User: The target is an ACB domain-containing protein: MDEKELEIRFQEAVEIASKMSQSELPQDVQLRLYAYYKQATFGTINYNNSADFDLRNAFKTNAWMQISHLSIDEAKELYTEAIHEIANSKK

The starting antibody Fv has heavy (HC) and light (LC) chains, each numbered sequentially: VH: QVQLVQSGAEVKKPGSSVKVSCKASGGTFSNYAFHWVRQAPGQGLEWMGGIDPLFRSIDYNQRFKGRVTITADESTSTAYMELSSLRSEDTAVYYCARLKRNFMPIEYADYWGQGTLVTVSS VL: DIVMTQTPLSLSVTPGQPASISCRSSQSLEDSNGVSLLHWYLQKPGQSPQLLIYFASRRASGVPDRFSGSGSGTDFTLKISRVEAEDVGVYYCMQNWQVPDTFGQGTKLEIK

Backbone model:
Amino acid sequence: MDEKELEIRFQEAVEIASKMSQSELPQDVQLRLYAYYKQATFGTINYNNSADFDLRNAFKTNAWMQISHLSIDEAKELYTEAIHEIANSKK
Amino acid sequence: QVQLVQSGAEVKKPGSSVKVSCKASGGTFSNYAFHWVRQAPGQGLEWMGGIDPLFRSIDYNQRFKGRVTITADESTSTAYMELSSLRSEDTAVYYCARLKRNFMPIEYADYWGQGTLVTVSS
Amino acid sequence: DIVMTQTPLSLSVTPGQPASISCRSSQSLEDSNGVSLLHWYLQKPGQSPQLLIYFASRRASGVPDRFSGSGSGTDFTLKISRVEAEDVGVYYCMQNWQVPDTFGQGTKLEIK
Repeated sequence: MDEKELEIRFQEAVEIASKMSQSELPQDVQLRLYAYYKQATFGTINYNNSADFDLRNAFKTNAWMQISHLSIDEAKELYTEAIHEIANSKK
Repeated sequence: QVQLVQSGAEVKKPGSSVKVSCKASGGTFSNYAFHWVRQAPGQGLEWMGGIDPLFRSIDYNQRFKGRVTITADESTSTAYMELSSLRSEDTAVYYCARLKRNFMPIEYADYWGQGTLVTVSS
Repeated sequence: DIVMTQTPLSLSVTPGQPASISCRSSQSLEDSNGVSLLHWYLQKPGQSPQLLIYFASRRASGVPDRFSGSGSGTDFTLKISRVEAEDVGVYYCMQNWQVPDTFGQGTKLEIK
């Protein structure tokens, strides 16, 4: 999948995600979705980045760091797949 | 259905402490964050802090650091806020709010408790 | 702290007429995906606050479609296309972009 196709699919997944609640999913799923989103959007965590949003607690930071080996594109793919899987299971 | 029921009004002396409870029903308690917001008479809303069991985090407004303790008890589905070293300017209605998450794990409060009036007077 | 500034602070509206409330933040509330972490609450007389709009433009469940939100970056607007008597109360914008969460001063809506 080329980068333009992936970006379009990722942005579609973000739009779907913005309309759905994840509060009733298992906590490990919620943490995994958080980590994929942050990696896909910001790349590997950088404490000096002024756009450093939601790094106000260690558990969020740790979840993001655990998947720092993923490229931005790999994280976008995983996030997109997870969101579509959840959306389809709710149909 | 979702309901947040707070403990009753309290009258306190300066220098004492107050602990307000917020019992939540509806949904799985540990899957939601709970925030505390206060409103002095005739004034606007002021965020005090919040607890998030999912991320195991507690955030405080620095304005209250050292005086506010926020806790939660999953076994009773109850969040707590304790404010110590009370002053007359702490007279306010204290609200708890439950935060809904979407899949961009960004939270916003969709349910609020009824409020608890705390009056601090000598 | 992010300062949230609302205008006007008070608004008197004839029933059936539109109303518009402005909220300006001291820094951008928009993430890299274009999502604004700006929300609107209504506090009716004697009641707890209730959510009206989240992410600047999305109506909360049960909120009539006469309420709409718009804006991005630092400038946001809440509009009521046809004010009804039940819309009286104080409207607050709020950001949760960074700790501490902060509210605007509130805009009191009255019927004249």

Reply: Every structure and binding effect described here is computed, not measured.

User: Is the variant with HC N31D and LC S32P worth pursuing?

Reply: No, it is predicted to bind worse. HC N31 lies against target S23 and hydrogen-bonds to its backbone, while LC S32 grazes target T41. The variant has no reliable pose, so either the new charge or the rigid proline could be responsible. The starting design remains the parent.

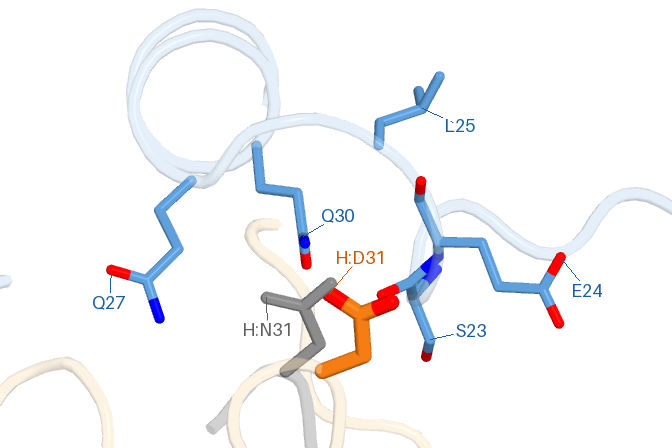
HC N31D overlaid on the parent's pose near target S23 and Q27, with the old side chain gray, the new one orange and target residues blue. In every panel, a dashed line is a polar contact in that particular model; the description keeps to bonds found in a majority of the models.

User: Is binding lower or higher after HC P105G with LC R58K?

Reply: Higher, by prediction, and this becomes the parent. HC G105 gives up proline's packing on target Y34 and just brushes Q22. LC K58 keeps the salt bridge to target E15 and trades a hydrogen bond to S18 for packing. HC R101 gains a hydrogen bond to target Q30, though HC N102 and M104 lose contacts. Glycine may let the loop resettle, but neither substitution is tested alone.

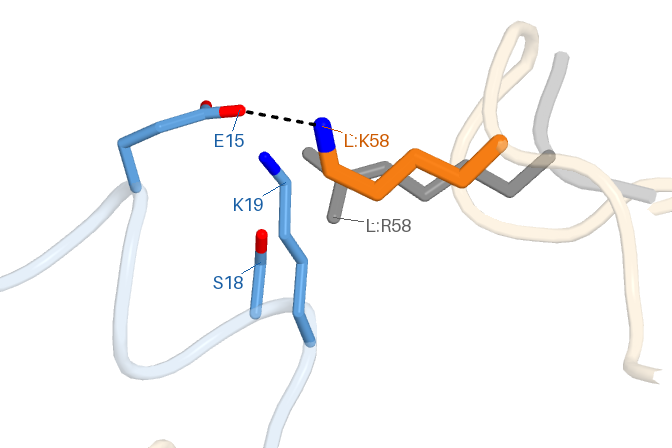
LC R58K beside target E15, S18 and K19.

User: Is binding worse or better with HC Y32T?

Reply: Worse, in the model. HC Y32 rests against target S23 and E24 and hydrogen-bonds to E24. Threonine is probably too short to do the same, though its placement is uncertain.

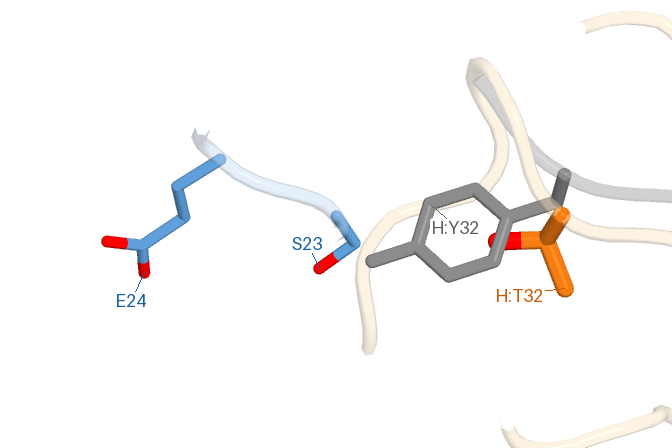
HC Y32T beside target S23 and E24.

User: True or false: with HC R101N, the antibody no longer binds as well as the parent.

Reply: True, predicted binding is far weaker. HC R101, in CDR-H3, holds target Q22 and S23 through its backbone, packs against Q22 and hydrogen-bonds to Q30. No dependable pose emerges, but asparagine plausibly lacks the reach to span these residues.

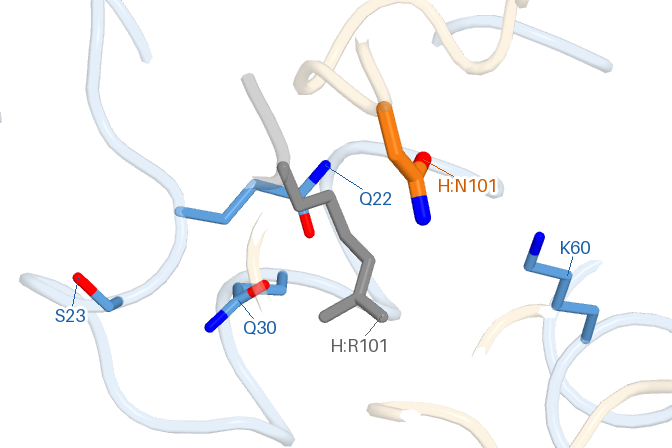
HC R101N near target Q22, S23 and Q30.

User: Would you keep or drop the variant with HC N31E and HC F55Y?

Reply: Drop it; modelled binding suffers badly. HC N31 hydrogen-bonds to target S23 and Q27, and HC F55 nestles against target L31, Y34 and K60. A charge at the first site or a hydroxyl in the largely nonpolar second could be costly, but without a clear pose the cause stays open.

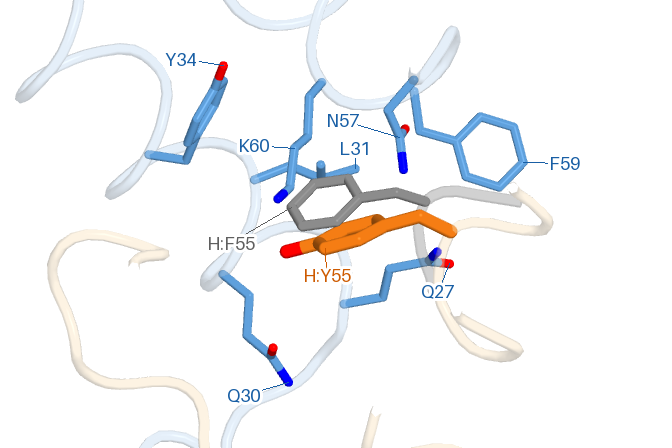
HC F55Y among target L31, Y34, F59 and K60.

User: Is LC N33H with LC K58N worth pursuing?

Reply: No, it is expected to bind worse. LC N33 hydrogen-bonds to target Q11, Y37 and T41, and LC K58 pairs with target E15. The new geometry is uncertain, but histidine may fit that network poorly, and asparagine cannot form a salt bridge.

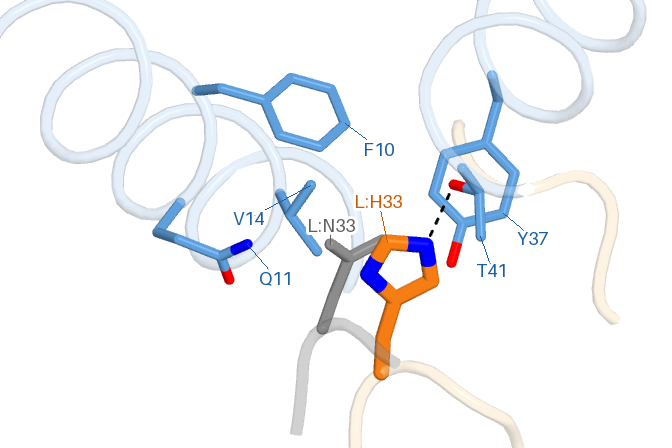
LC N33H near target Q11, Y37 and T41.

User: Is binding lower or higher after HC K100G with HC I106F?

Reply: Higher, as computed, so both carry forward. HC G100 loses lysine's packing against target S21, while HC F106 reaches target Y37, where isoleucine had no steady contact. HC N102 and M104 regain packing on target S18 and V14, respectively, though a few contacts elsewhere disappear. The aromatic contact and a more flexible CDR-H3 may each contribute.

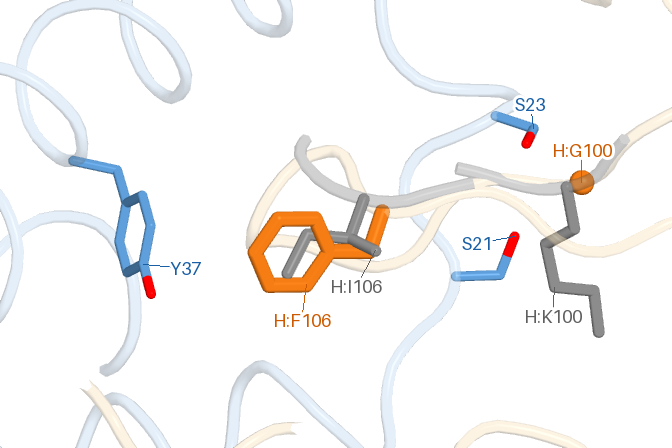
HC K100G and HC I106F with target S21, S23 and Y37.

User: Is binding worse or better with HC S57R and HC R101K?

Reply: Worse, by prediction. HC K101 preserves arginine's contacts, but HC R57 puts a positive charge near target R56, where serine only skimmed target N57. HC S30 and N31 also lose hydrogen bonds to target Q27. Repulsion is a plausible cause, though it isn't isolated.

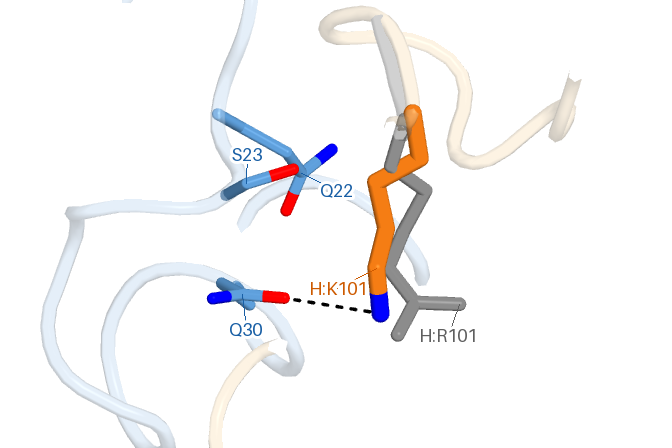
HC R101K beside target Q22, S23 and Q30.

User: True or false: HC S57Y with LC S32Y weakens binding.

Reply: True, it is modelled to bind less well. Both serines make only glancing contact, HC S57 with target N57 and LC S32 with target T41 and F42. There may be too little room for tyrosine, but no trustworthy pose confirms that.

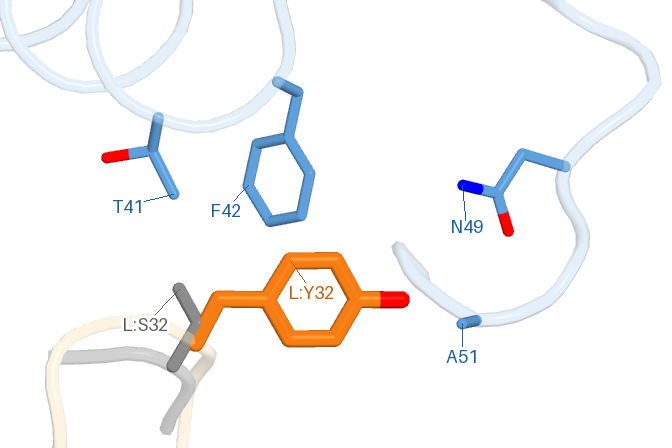
LC S32Y near target T41, F42, N49 and A51.

User: Would you keep or drop HC Y32Q with LC D31V?

Reply: Drop it; predicted binding falls sharply, and the pose is unresolved. Glutamine removes the HC ring that lies against target S23 and E24, and valine's side chain cannot replace the hydrogen bond from LC D31 to target Y37. Either loss could matter.

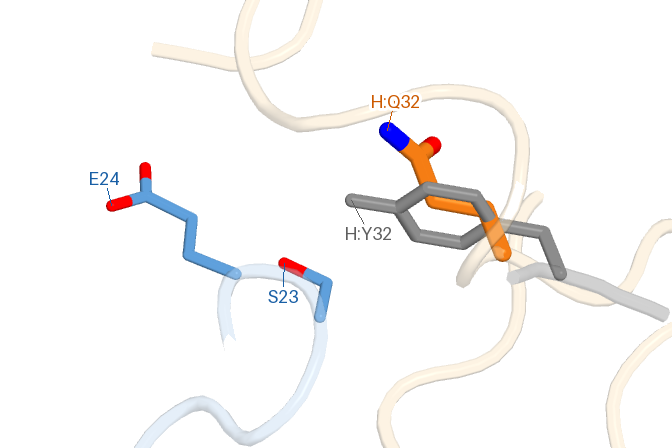
HC Y32Q beside target S23 and E24.

User: Is the variant with HC R56M and LC N33E worth pursuing?

Reply: No, it is predicted to bind far worse. HC R56 leans on target F59, and LC N33 bonds to target Q11, Y37 and T41. The longer, charged glutamate may disrupt that network, but the variant can't be placed reliably, and methionine may share the blame.

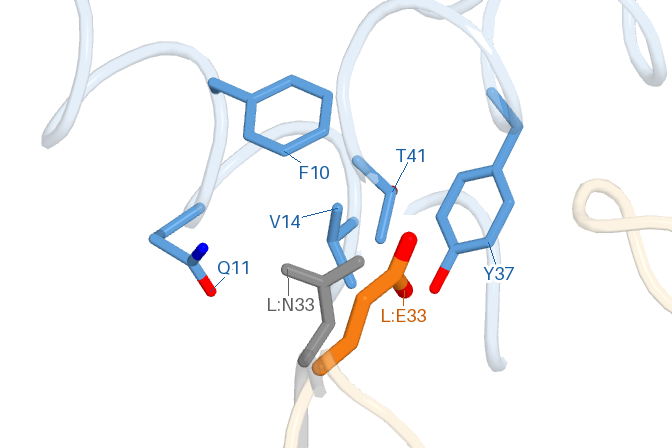
LC N33E overlaid on the parent's pose near target Q11, Y37 and T41.

User: Is binding lower or higher after HC N31A with HC Y32N?

Reply: Lower, in the model. HC A31 loses the hydrogen bonds to target S23, L25 and Q27. HC N32 bonds to target S23 but gives up tyrosine's hold on E24, and HC T28 loses its bonds to that glutamate too. The new bond apparently cannot make up for a looser CDR-H1.

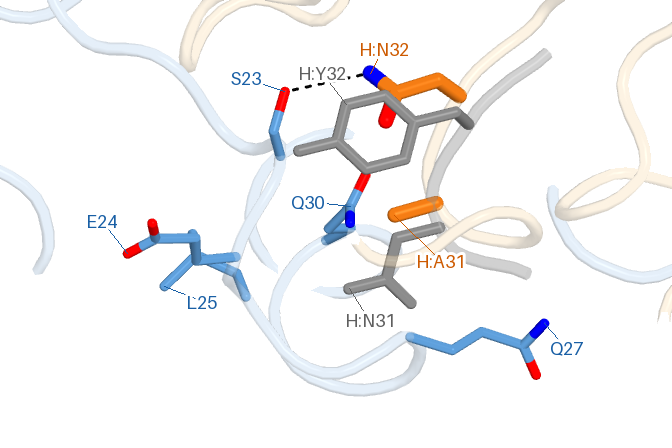
HC N31A and HC Y32N with target S23, E24, L25 and Q27.

User: Is binding worse or better with LC N33Y?

Reply: Much worse, as computed, with no convincing pose. A bulky ring probably cannot fit where this small CDR-L1 amide bonds to target Q11, Y37 and T41. That agrees with the histidine and glutamate variants.

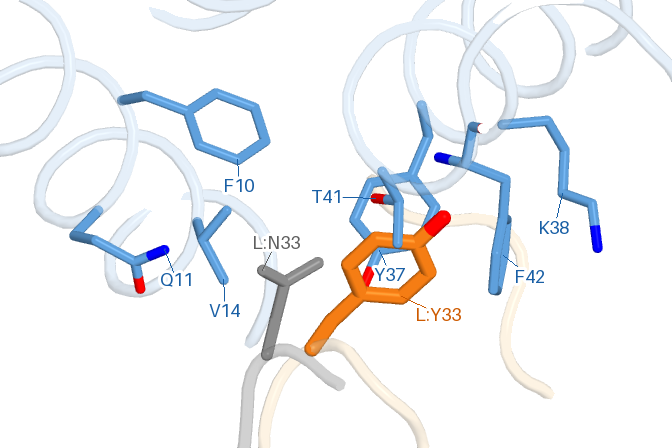
LC N33Y overlaid on the parent's pose near target Q11, Y37 and T41.

User: True or false: HC Y32I with HC G105Q binds less well than the parent.

Reply: True, and by a wide predicted margin. Isoleucine cannot supply tyrosine's hydrogen bond to target E24, and glutamine may crowd the spot where HC G105 brushes target Q22. Both are inferences, as the pose is unsettled.

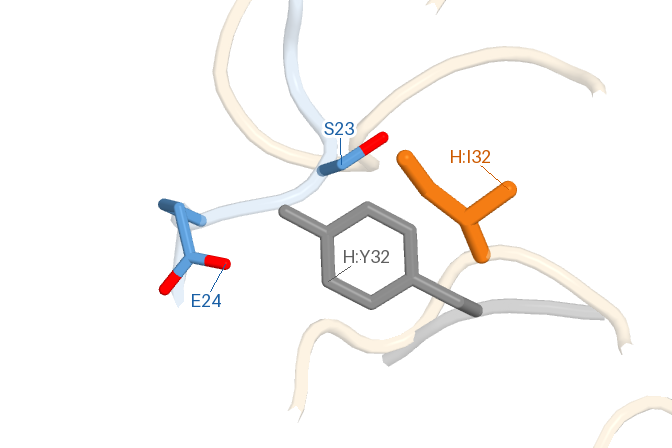
HC Y32I overlaid on the parent's pose beside target S23 and E24.

User: Would you keep or drop the HC F103A variant?

Reply: Keep it; predicted binding improves greatly, making this the parent. HC A103 retains the backbone hydrogen bonds to target A17, M20 and Y79 and still packs against A17 and M20. It sheds the ring's contacts with target S21, Q22, L25, L33, I83 and I86. Lost contacts don't explain a gain; perhaps alanine lets the backbone sit with less strain.

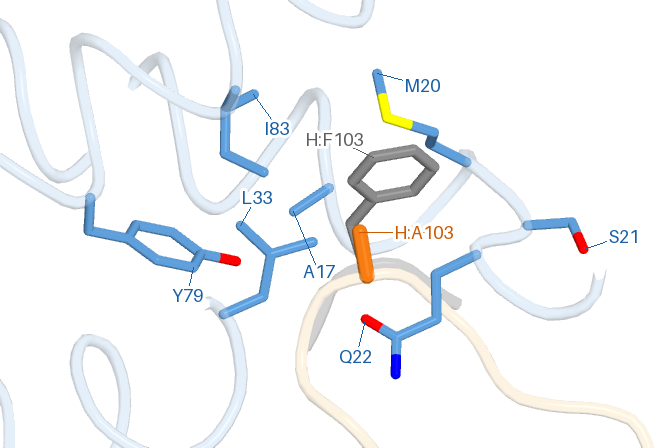
HC F103A among target A17, M20, L33, Y79 and I83.

User: Is HC R56Q with HC N102G worth pursuing?

Reply: No, it is expected to bind far worse. HC Q56 only grazes target F59, where arginine packed, and HC G102 loses asparagine's packing and hydrogen bond at target S18. The LC gains contacts, including a salt bridge to target E15, but these seem not to compensate.

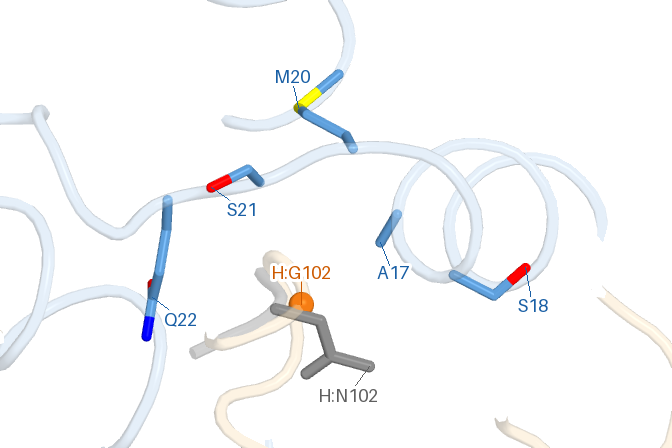
HC N102G near target A17, S18, M20 and Q22.

User: Is binding lower or higher after HC N102Q with LC V99Q?

Reply: Much lower, by prediction, and the pose shifts. HC Q102 bonds to target K60 instead of S18, while LC Q99 loses valine's faint contact with target R56. Contacts with target Q27, V14 and Y37 also go. Both variants at HC 102 lose target S18, suggesting that contact matters, though neither isolates it.

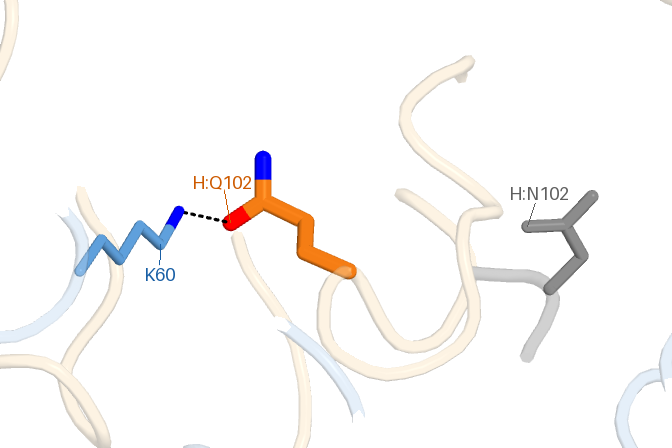
HC N102Q near target K60, with the parent overlaid on the new pose.

User: Which design is best overall, and what does this target want from a binder?

Reply: The best carries HC K100G, F103A, P105G and I106F with LC R58K: VH: QVQLVQSGAEVKKPGSSVKVSCKASGGTFSNYAFHWVRQAPGQGLEWMGGIDPLFRSIDYNQRFKGRVTITADESTSTAYMELSSLRSEDTAVYYCARLGRNAMGFEYADYWGQGTLVTVSS VL: DIVMTQTPLSLSVTPGQPASISCRSSQSLEDSNGVSLLHWYLQKPGQSPQLLIYFASKRASGVPDRFSGSGSGTDFTLKISRVEAEDVGVYYCMQNWQVPDTFGQGTKLEIK

It is predicted to bind far better than the start, with moderate confidence in the modelled interface.

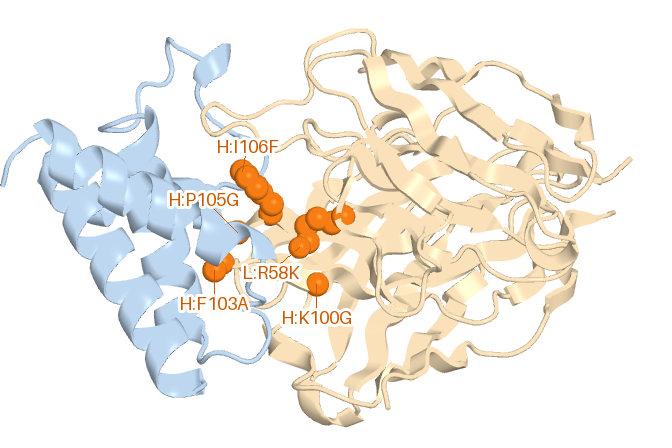
The final complex, with the target pale blue, the binder pale orange and side chains that differ from the start as orange spheres.

The predictions favor a CDR-H3 whose backbone bonds to target A17, M20, Q22, S23 and Y79. Single substitutions give the firmest preferences: small alanine over phenylalanine at HC 103, long arginine at HC 101 reaching target Q30, tyrosine at HC 32 against target S23 and E24, and compact asparagine at LC 33 by target Y37 and T41.

Paired substitutions more tentatively support glycines at HC 100 and 105, phenylalanines at HC 55 and 106, hydrogen-bonding asparagines at HC 31 and 102, and keeping HC R56, LC D31 and LC K58. The predictions argue against enlarging LC 33, removing the ring at HC 32, placing an acid at HC 31, or putting bulk or positive charge at HC 57, close to target R56.